A lysine near the N terminus is the most distinctive residue of this site, offering a binder its charge, its long aliphatic stem and its backbone. It belongs to a replicative helicase inhibitor G39P N-terminal domain-containing protein from Leucobacter, here paired with a 63-residue minibinder. All structures and binding outcomes below are computed predictions, not experimental measurements.

Target sequence: MKKSEVAKLLAIVSAFDHRRVAAEHVEAWAAVIGHLPFGDAEEAVRRHLQTSHEWLMPVHVVEGVAALRRERAWEPPVLTPEERQLCAAAGVPAEEFVERRDEPGWVDHLRGKWLGIEQ

Starting binder: SPAEEAAIEAILEIVRLLLDLSPEEQQRLVDFLAEDEGASEADPSFPERVQAAYDEILRRRAQ

A model of the two together, with the target as the first chain:
């Protein structure tokens, strides 16, 4: 993250809580959050301002980015070859299959459509 | 370049948003951000270009 990006985040925060932001504050915050991607840090700041009354500290950004990374680290289970064939045959996007495969009877219905046999 | 001009504008917009800064503090912030941006992009002339744009803003404010 560039120092100008750190300064941008602090300017946003200052608009809410009127904290003073000078070069030394940008430098100090950059030492703690400067290694984080700007997009992640910006979202972490936004979430904090939406959900907390606490004075924003560098640790809130670090923890917020860690939370965002845990959310993104979740990957949908790899589709089996059968599941892939079902999606292709039924015209179902893989994203929809992942969302709905745990619905009672839904996958069996797709199998029926693919084979031309309803169940 | 368009990317350099955007970076200059981003720095100057940050300084505009921080209304509580003294003229000396604004200058230090401009210097700090411009040096970091120039080093990050391997452009040693970038701080001079930022300073020129900032000086123009200061001249307009004095009128």

The lysine is target K3, which meets the binder's second helix. The binder's first helix lies against target S4, A7, K8 and A11, and the connecting loop reaches target V21 and A22. Below, mutated residues are the binder's, and the residues they contact are the target's. Each mutant is compared with the parent sequence, the best design so far, which changes only where stated. Mutations are made together, so individual explanations are inferences.

## Mutant 1

The mutations are I to L at position 14, E to N at 25 and F to V at 32. I14 rests against S4, A7 and K8, E25 forms a salt bridge with R20, and F32 covers K3, A23, V26 and E27. The predicted result is a large setback. L14 keeps its contacts, but N25 and V32 only graze the target, and binder L29 leaves A23. Lost charge pairing and reduced packing probably both contribute.

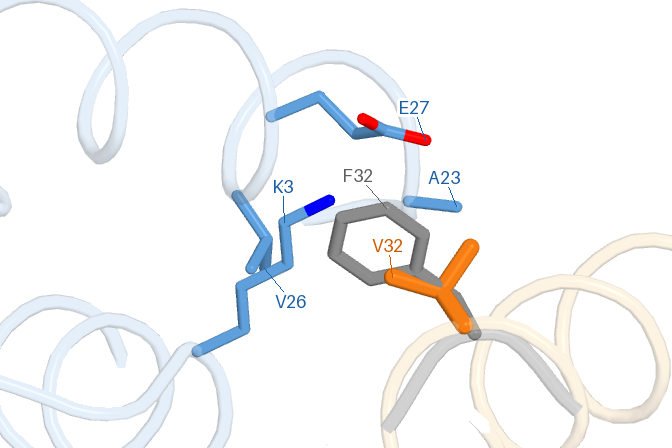
F to V at position 32 beside target K3, A23, V26 and E27, with the old side chain gray, the new one orange and the target blue. Each close-up shows one of several predicted models, with close polar atoms joined by dashes; the discussion ignores those that don't recur across predictions.

## Mutant 2

This mutant changes A to E at position 10, D to N at 20 and E to Y at 37. Only E37 has steady contacts, forming a salt bridge with K2 and a hydrogen bond with S4. The combination is a predicted gain for binding and becomes the parent sequence. E10 pairs with K8, N20 brushes H18 and R20, and Y37 lies against K2. The new salt bridge and a ring against the lysine stem may outweigh the lost polar contacts.

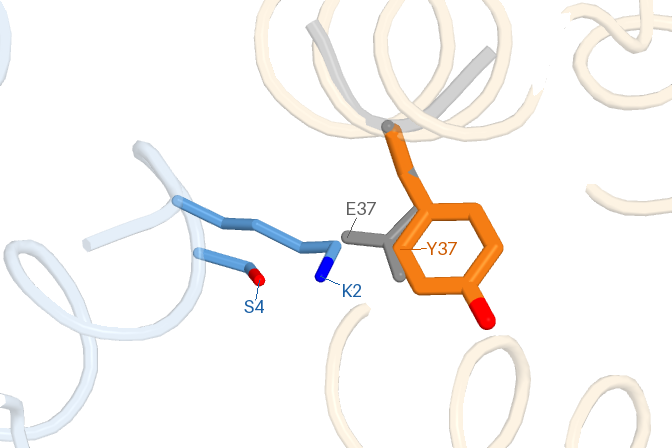
E to Y at position 37, with target K2 and S4.

## Mutant 3

Here E becomes T at position 25, L becomes F at 33 and D becomes E at 36. E25 pairs with R20, L33 contacts K3, S4 and A7, and D36 holds K3 by both charge and backbone. For predicted binding, the set is very harmful. No reliable pose emerges. Threonine cannot keep the salt bridge, and the larger side chains may crowd K3.

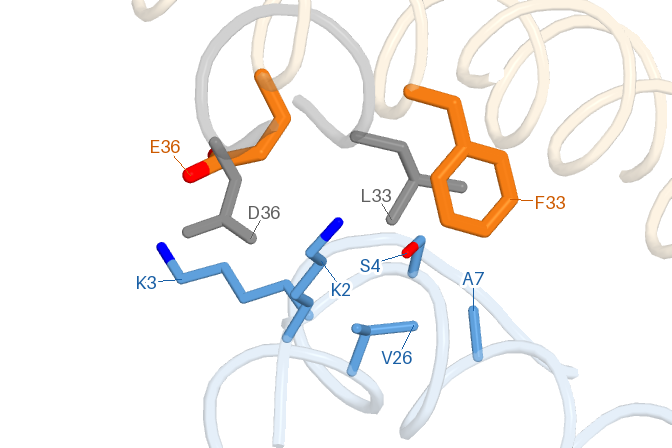
L to F at position 33 and D to E at 36, near target K3, S4 and A7.

## Mutant 4

The changes are I to L at position 11, L to F at 21 and E to K at 41. I11 grazes S4, L21 contacts A22, and E41 pairs with K2. Modelled association is disfavored relative to the parent sequence. L11 still grazes S4, F21 shifts to R20 and V21, and K41 has no steady partner. Binder E10 leaves K8 for K2 and S4, close to the like-charged target E5, while binder L29 and L33 lose A23 and S4, respectively. Charge reversal beside K2 may drive this rearrangement.

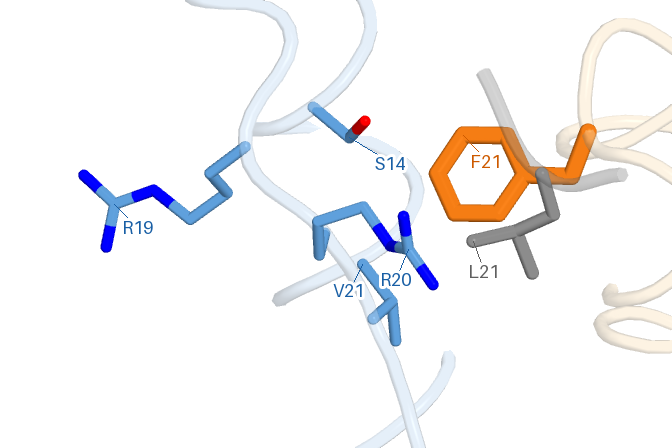
L to F at position 21 near target R20 and V21, with the old binder laid onto the new pose.

## Mutant 5

I changes to E at position 14, N to Q at 20 and L to V at 21. I14 covers S4, A7 and K8, N20 lightly touches H18 and R20, and L21 meets A22. With these mutations, binding is expected to fall sharply. The binder cannot be placed confidently, perhaps because a charge enters a packed surface while valine shortens the loop's reach.

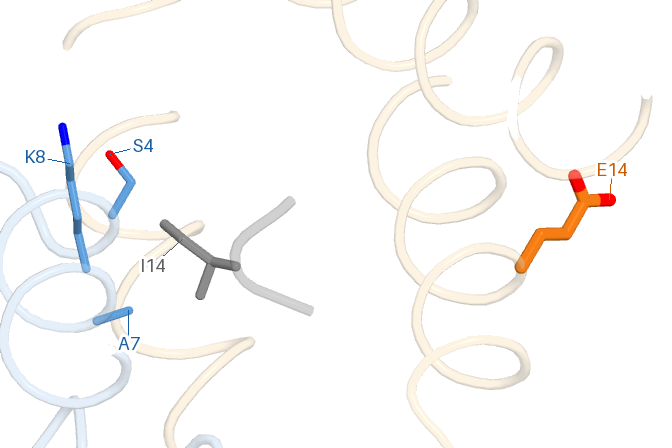
I to E at position 14, overlaid on the earlier pose with target S4, A7 and K8.

## Mutant 6

This set comprises I to L at position 14, N to E at 20 and Y to D at 37. I14 sits against S4, A7 and K8, N20 skims H18 and R20, and Y37 contacts K2. The binder greatly underperforms the parent sequence in the prediction. Its placement is uncertain. L14 keeps its contacts in mutant 1, which casts some suspicion on the two new acids.

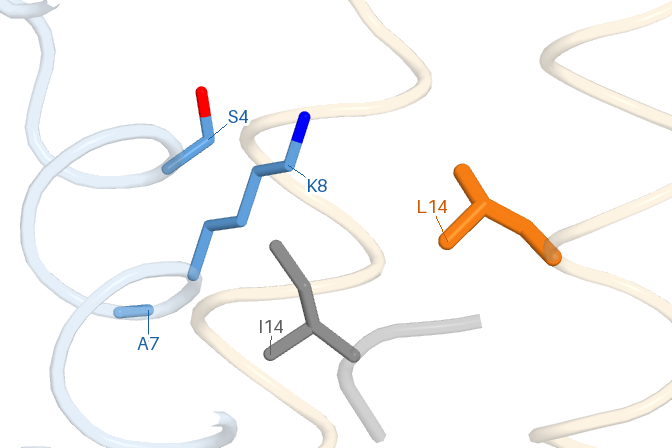
I to L at position 14, overlaid on the earlier pose with target S4, A7 and K8.

## Mutant 7

The mutations are F to A at position 32, Y to E at 37 and E to D at 41. F32 spans K3, A23, V26 and E27, while Y37 and E41 engage K2. The computed outcome is a major setback, without a dependable pose. The starting binder accommodates E37, so the lost bulk at 32 and the shorter acid at 41 are likelier causes.

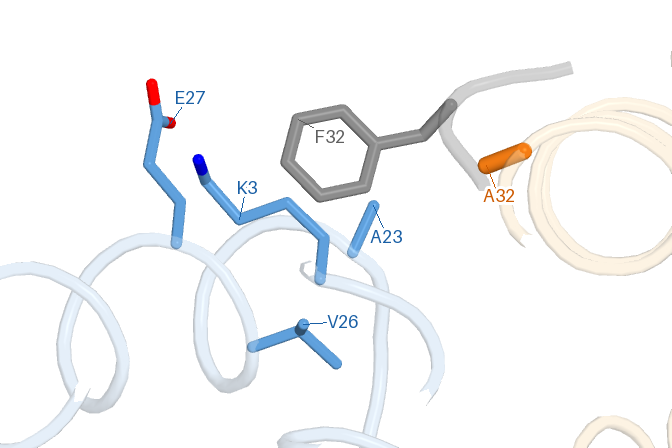
F to A at position 32, overlaid on the earlier pose with target K3, A23, V26 and E27.

## Mutant 8

N becomes H at position 20, L becomes A at 21 and E becomes Y at 41. N20 brushes H18 and R20, L21 rests on A22, and E41 pairs with K2. Together these are a large predicted loss for binding. No clear arrangement is found, plausibly because nonpolar contact and a salt bridge are removed at opposite ends of the site.

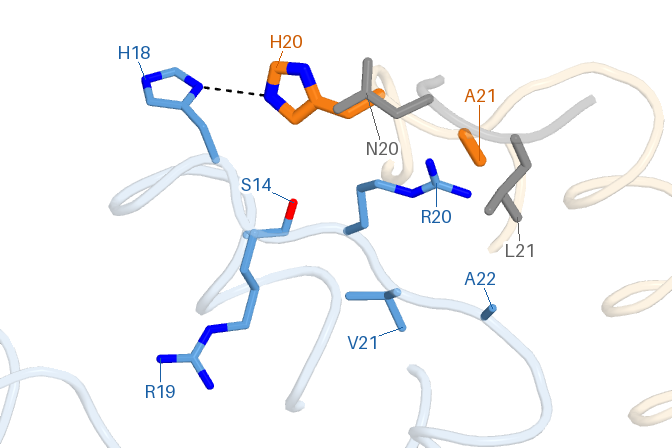
N to H at position 20 and L to A at 21, near target H18, R20 and A22.

## Mutant 9

This mutant carries I to W at position 14, N to H at 20 and F to V at 32. I14 contacts S4, A7 and K8, N20 grazes H18 and R20, and F32 covers K3, A23, V26 and E27. For modelled binding, the changes are severely harmful. The pose is unresolved. Tryptophan may be too bulky between the helices, and valine too short to reach V26.

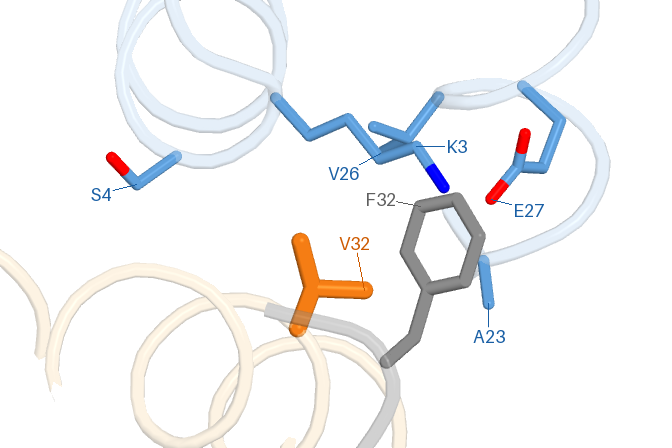
F to V at position 32, with target K3, A23, V26 and E27.

## Mutant 10

The changes are L to G at position 17, F to L at 32 and Y to W at 54. L17 now only grazes A11, F32 lies across K3, A23, V26 and E27, and Y54 has no steady contact. Predicted association is favored over the parent sequence, which this mutant replaces. L32 retains the ring's partners, while G17 and W54 have no steady ones. Binder E41 adds packing against K2, but I14 loses S4 and D36 loses its salt bridge to K3. Leucine appears large enough for this patch, although the contacts do not clearly explain the gain.

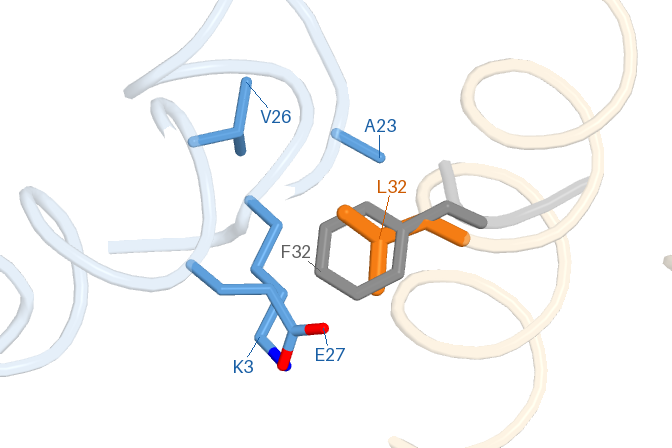
F to L at position 32, with target K3, A23, V26 and E27.

## Mutant 11

Here R changes to Y at position 28, L to M at 32 and E to D at 41. R28 skims A23, L32 covers K3, A23, V26 and E27, and E41 pairs with K2. Binding is expected to drop steeply, and no trustworthy pose results. Flexible methionine may fit less snugly, and aspartate may fall short of K2.

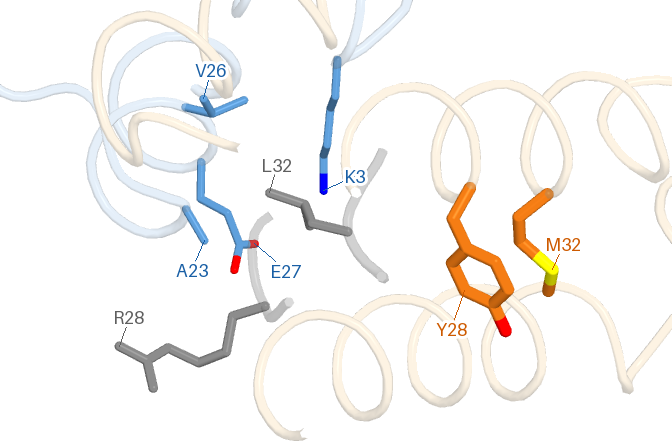
L to M at position 32 and R to Y at 28, overlaid on the earlier pose near target A23 and V26.

## Mutant 12

The mutations are L to K at position 18, L to A at 32 and D to E at 36. L18 contacts A11 and V21, L32 occupies the patch around V26, and D36 hydrogen-bonds to the K3 backbone. This binder is predicted to perform far below the parent sequence. It has no settled placement. Both leucines' nonpolar contacts are probably compromised, and a longer acid may miss the backbone.

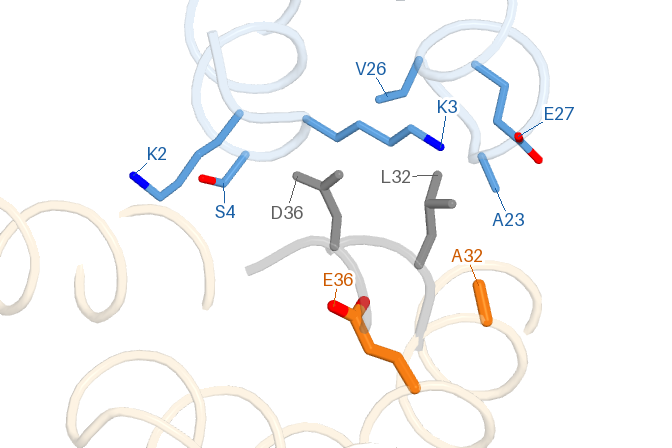
L to A at position 32 and D to E at 36, overlaid on the earlier pose near target K3 and V26.

## Mutant 13

L becomes F at position 21, L becomes V at 32 and E becomes R at 41. L21 meets A22, L32 spans K3, A23, V26 and E27, and E41 pairs with K2. The prediction is a large setback. F21 spreads over R20, V21 and A22, V32 retains only E27, and R41 has no steady contact. Binder E10, I14 and L29 gain packing against K8, S4 and V26, respectively, which apparently cannot offset an underfilled patch and a lost salt bridge.

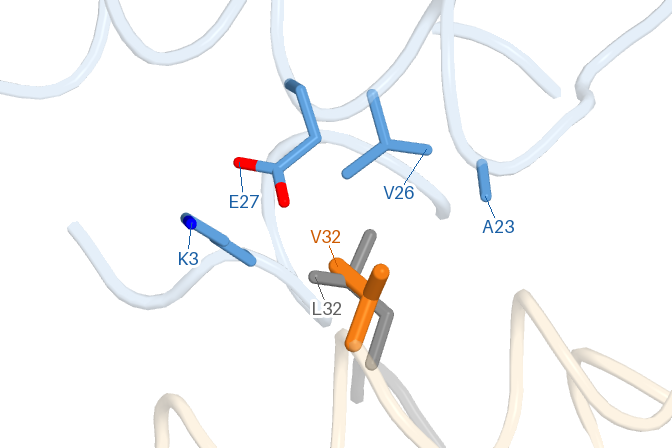
L to V at position 32, with target K3, A23, V26 and E27.

## Mutant 14

This set is L to H at position 19, D to Q at 36 and Y to D at 37. L19 brushes R20, D36 engages the K3 backbone, and Y37 lies against K2. It is a heavy loss for computed binding, leaving the pose undetermined. An acid is well suited to the exposed backbone NH groups at the start of a helix, and glutamine may replace it poorly.

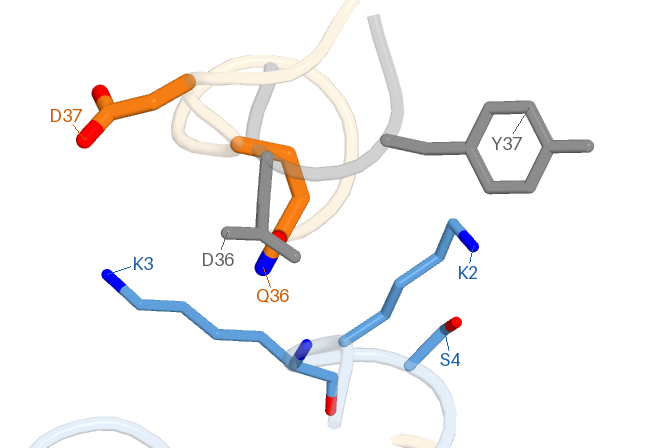
D to Q at position 36 and Y to D at 37, overlaid on the earlier pose with target K2, K3 and S4.

## Mutant 15

The changes are I to Q at position 14, L to F at 18 and L to A at 19. I14 contacts A7 and K8, L18 contacts A11 and V21, and L19 grazes R20. For predicted binding, they are very damaging. No convincing complex forms, perhaps because polar glutamine and a rigid ring match these small nonpolar residues poorly.

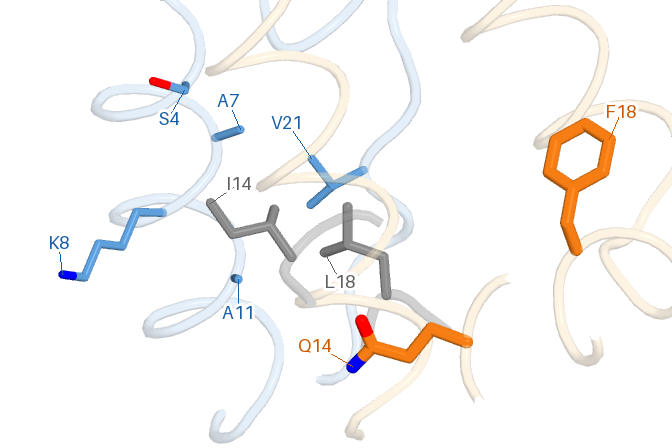
L to F at position 18 and I to Q at 14, overlaid on the earlier pose with target A7, K8, A11 and V21.

## Mutant 16

I changes to N at position 11, L to Y at 18 and D to H at 36. I11 skims S4, L18 rests against A11 and V21, and D36 bonds to the K3 backbone. Modelled association is strongly disfavored relative to the parent sequence. The binder's position is uncertain. Tyrosine may crowd A11, and histidine may disrupt the backbone hydrogen bond.

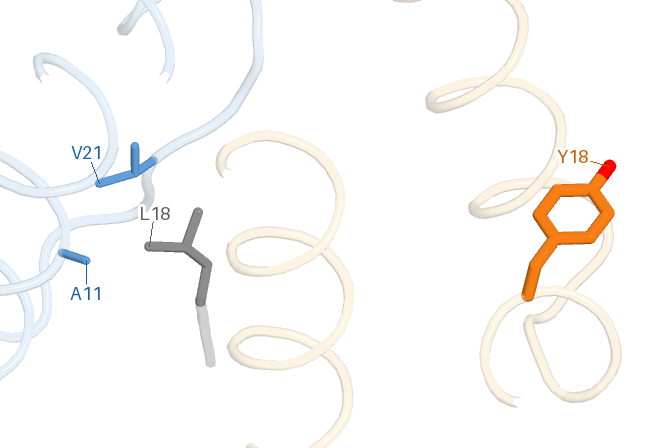
L to Y at position 18, overlaid on the earlier pose with target A11 and V21.

## Mutant 17

This mutant has I to W at position 14, L to D at 18 and S to Q at 40. I14 meets A7 and K8, L18 meets A11 and V21, and S40 brushes K2. Binding is expected to decline greatly, with no credible pose. As with the other replacements at 18, departing from leucine's shape and nonpolar character may be costly, and tryptophan could add crowding.

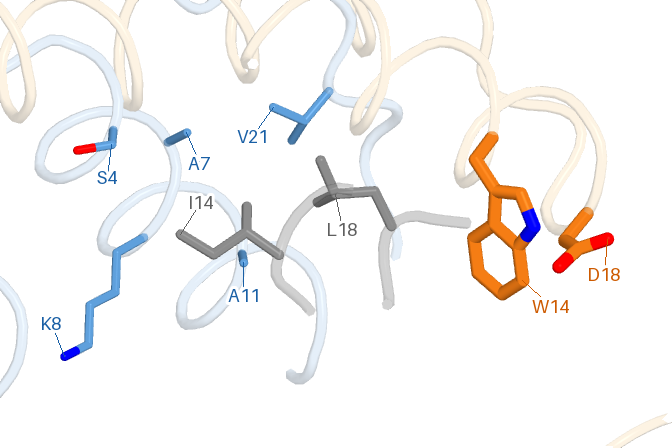
I to W at position 14 and L to D at 18, overlaid on the earlier pose with target A7, K8, A11 and V21.

## Mutant 18

The mutations are R to K at position 28, L to G at 32 and L to R at 33. R28 grazes A23, L32 covers K3, A23, V26 and E27, and L33 contacts K3, S4 and A7. The binder falls far short of the parent sequence in the prediction. No confident placement is obtained. Glycine removes packing and may loosen the helix, while arginine brings a positive charge beside K3.

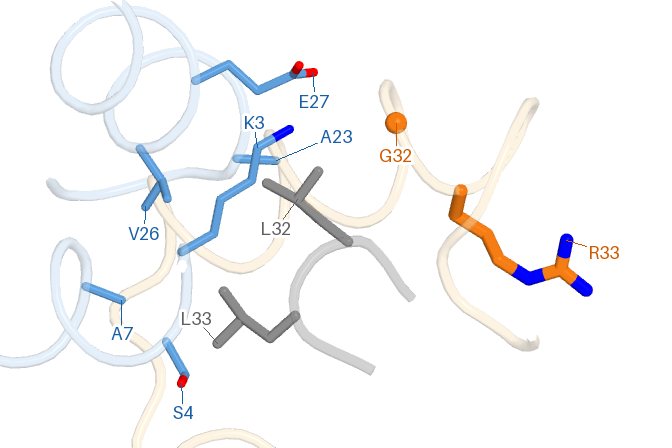
L to R at position 33 and L to G at 32, overlaid on the earlier pose near target K3, A7 and V26.

## What the predictions favor

The best design is mutant 10, which includes the mutations of mutant 2. It is predicted to bind far better than the starting binder, with a confidently modelled interface.

Final binder: SPAEEAAIEEILEIVRGLLNLSPEEQQRLVDLLAEDYGASEADPSFPERVQAAWDEILRRRAQ

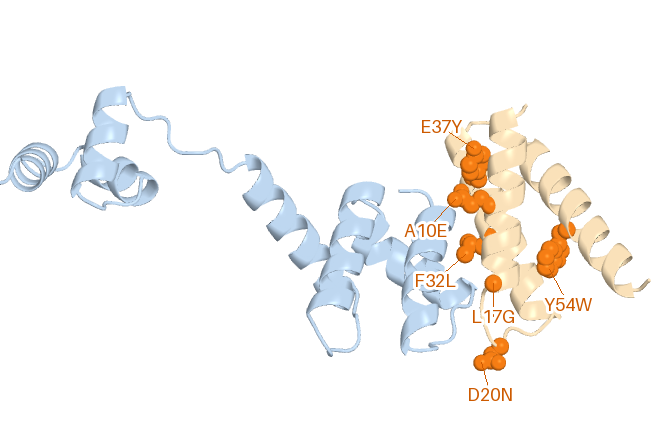
The whole final complex, with the target pale blue, the binder pale orange and side chains that differ from the start as orange spheres.

The predictions favor a center of medium-sized aliphatic side chains. Binder I14 meets target A7 and K8, L18 meets A11 and V21, L21 meets A22, L29 meets A23, and L33 meets K3, S4 and A7. Binder position 32 needs enough bulk to span target K3, A23, V26 and E27, which leucine and phenylalanine both supply.

Around this center, the favored binder pairs E10 with target K8, E25 with R20 and E41 with K2. Binder D36 hydrogen-bonds to the backbone of target K3, N20 makes a backbone hydrogen bond with target R20, and Y37 lies against target K2.

The changes to avoid are small residues at binder position 32, aromatic, polar or charged residues at 14, 18 and 33, replacement of L21 or D36, and loss of the glutamates at 25 and 41. Each appears only alongside other mutations, so these warnings describe patterns in the predictions rather than isolated effects.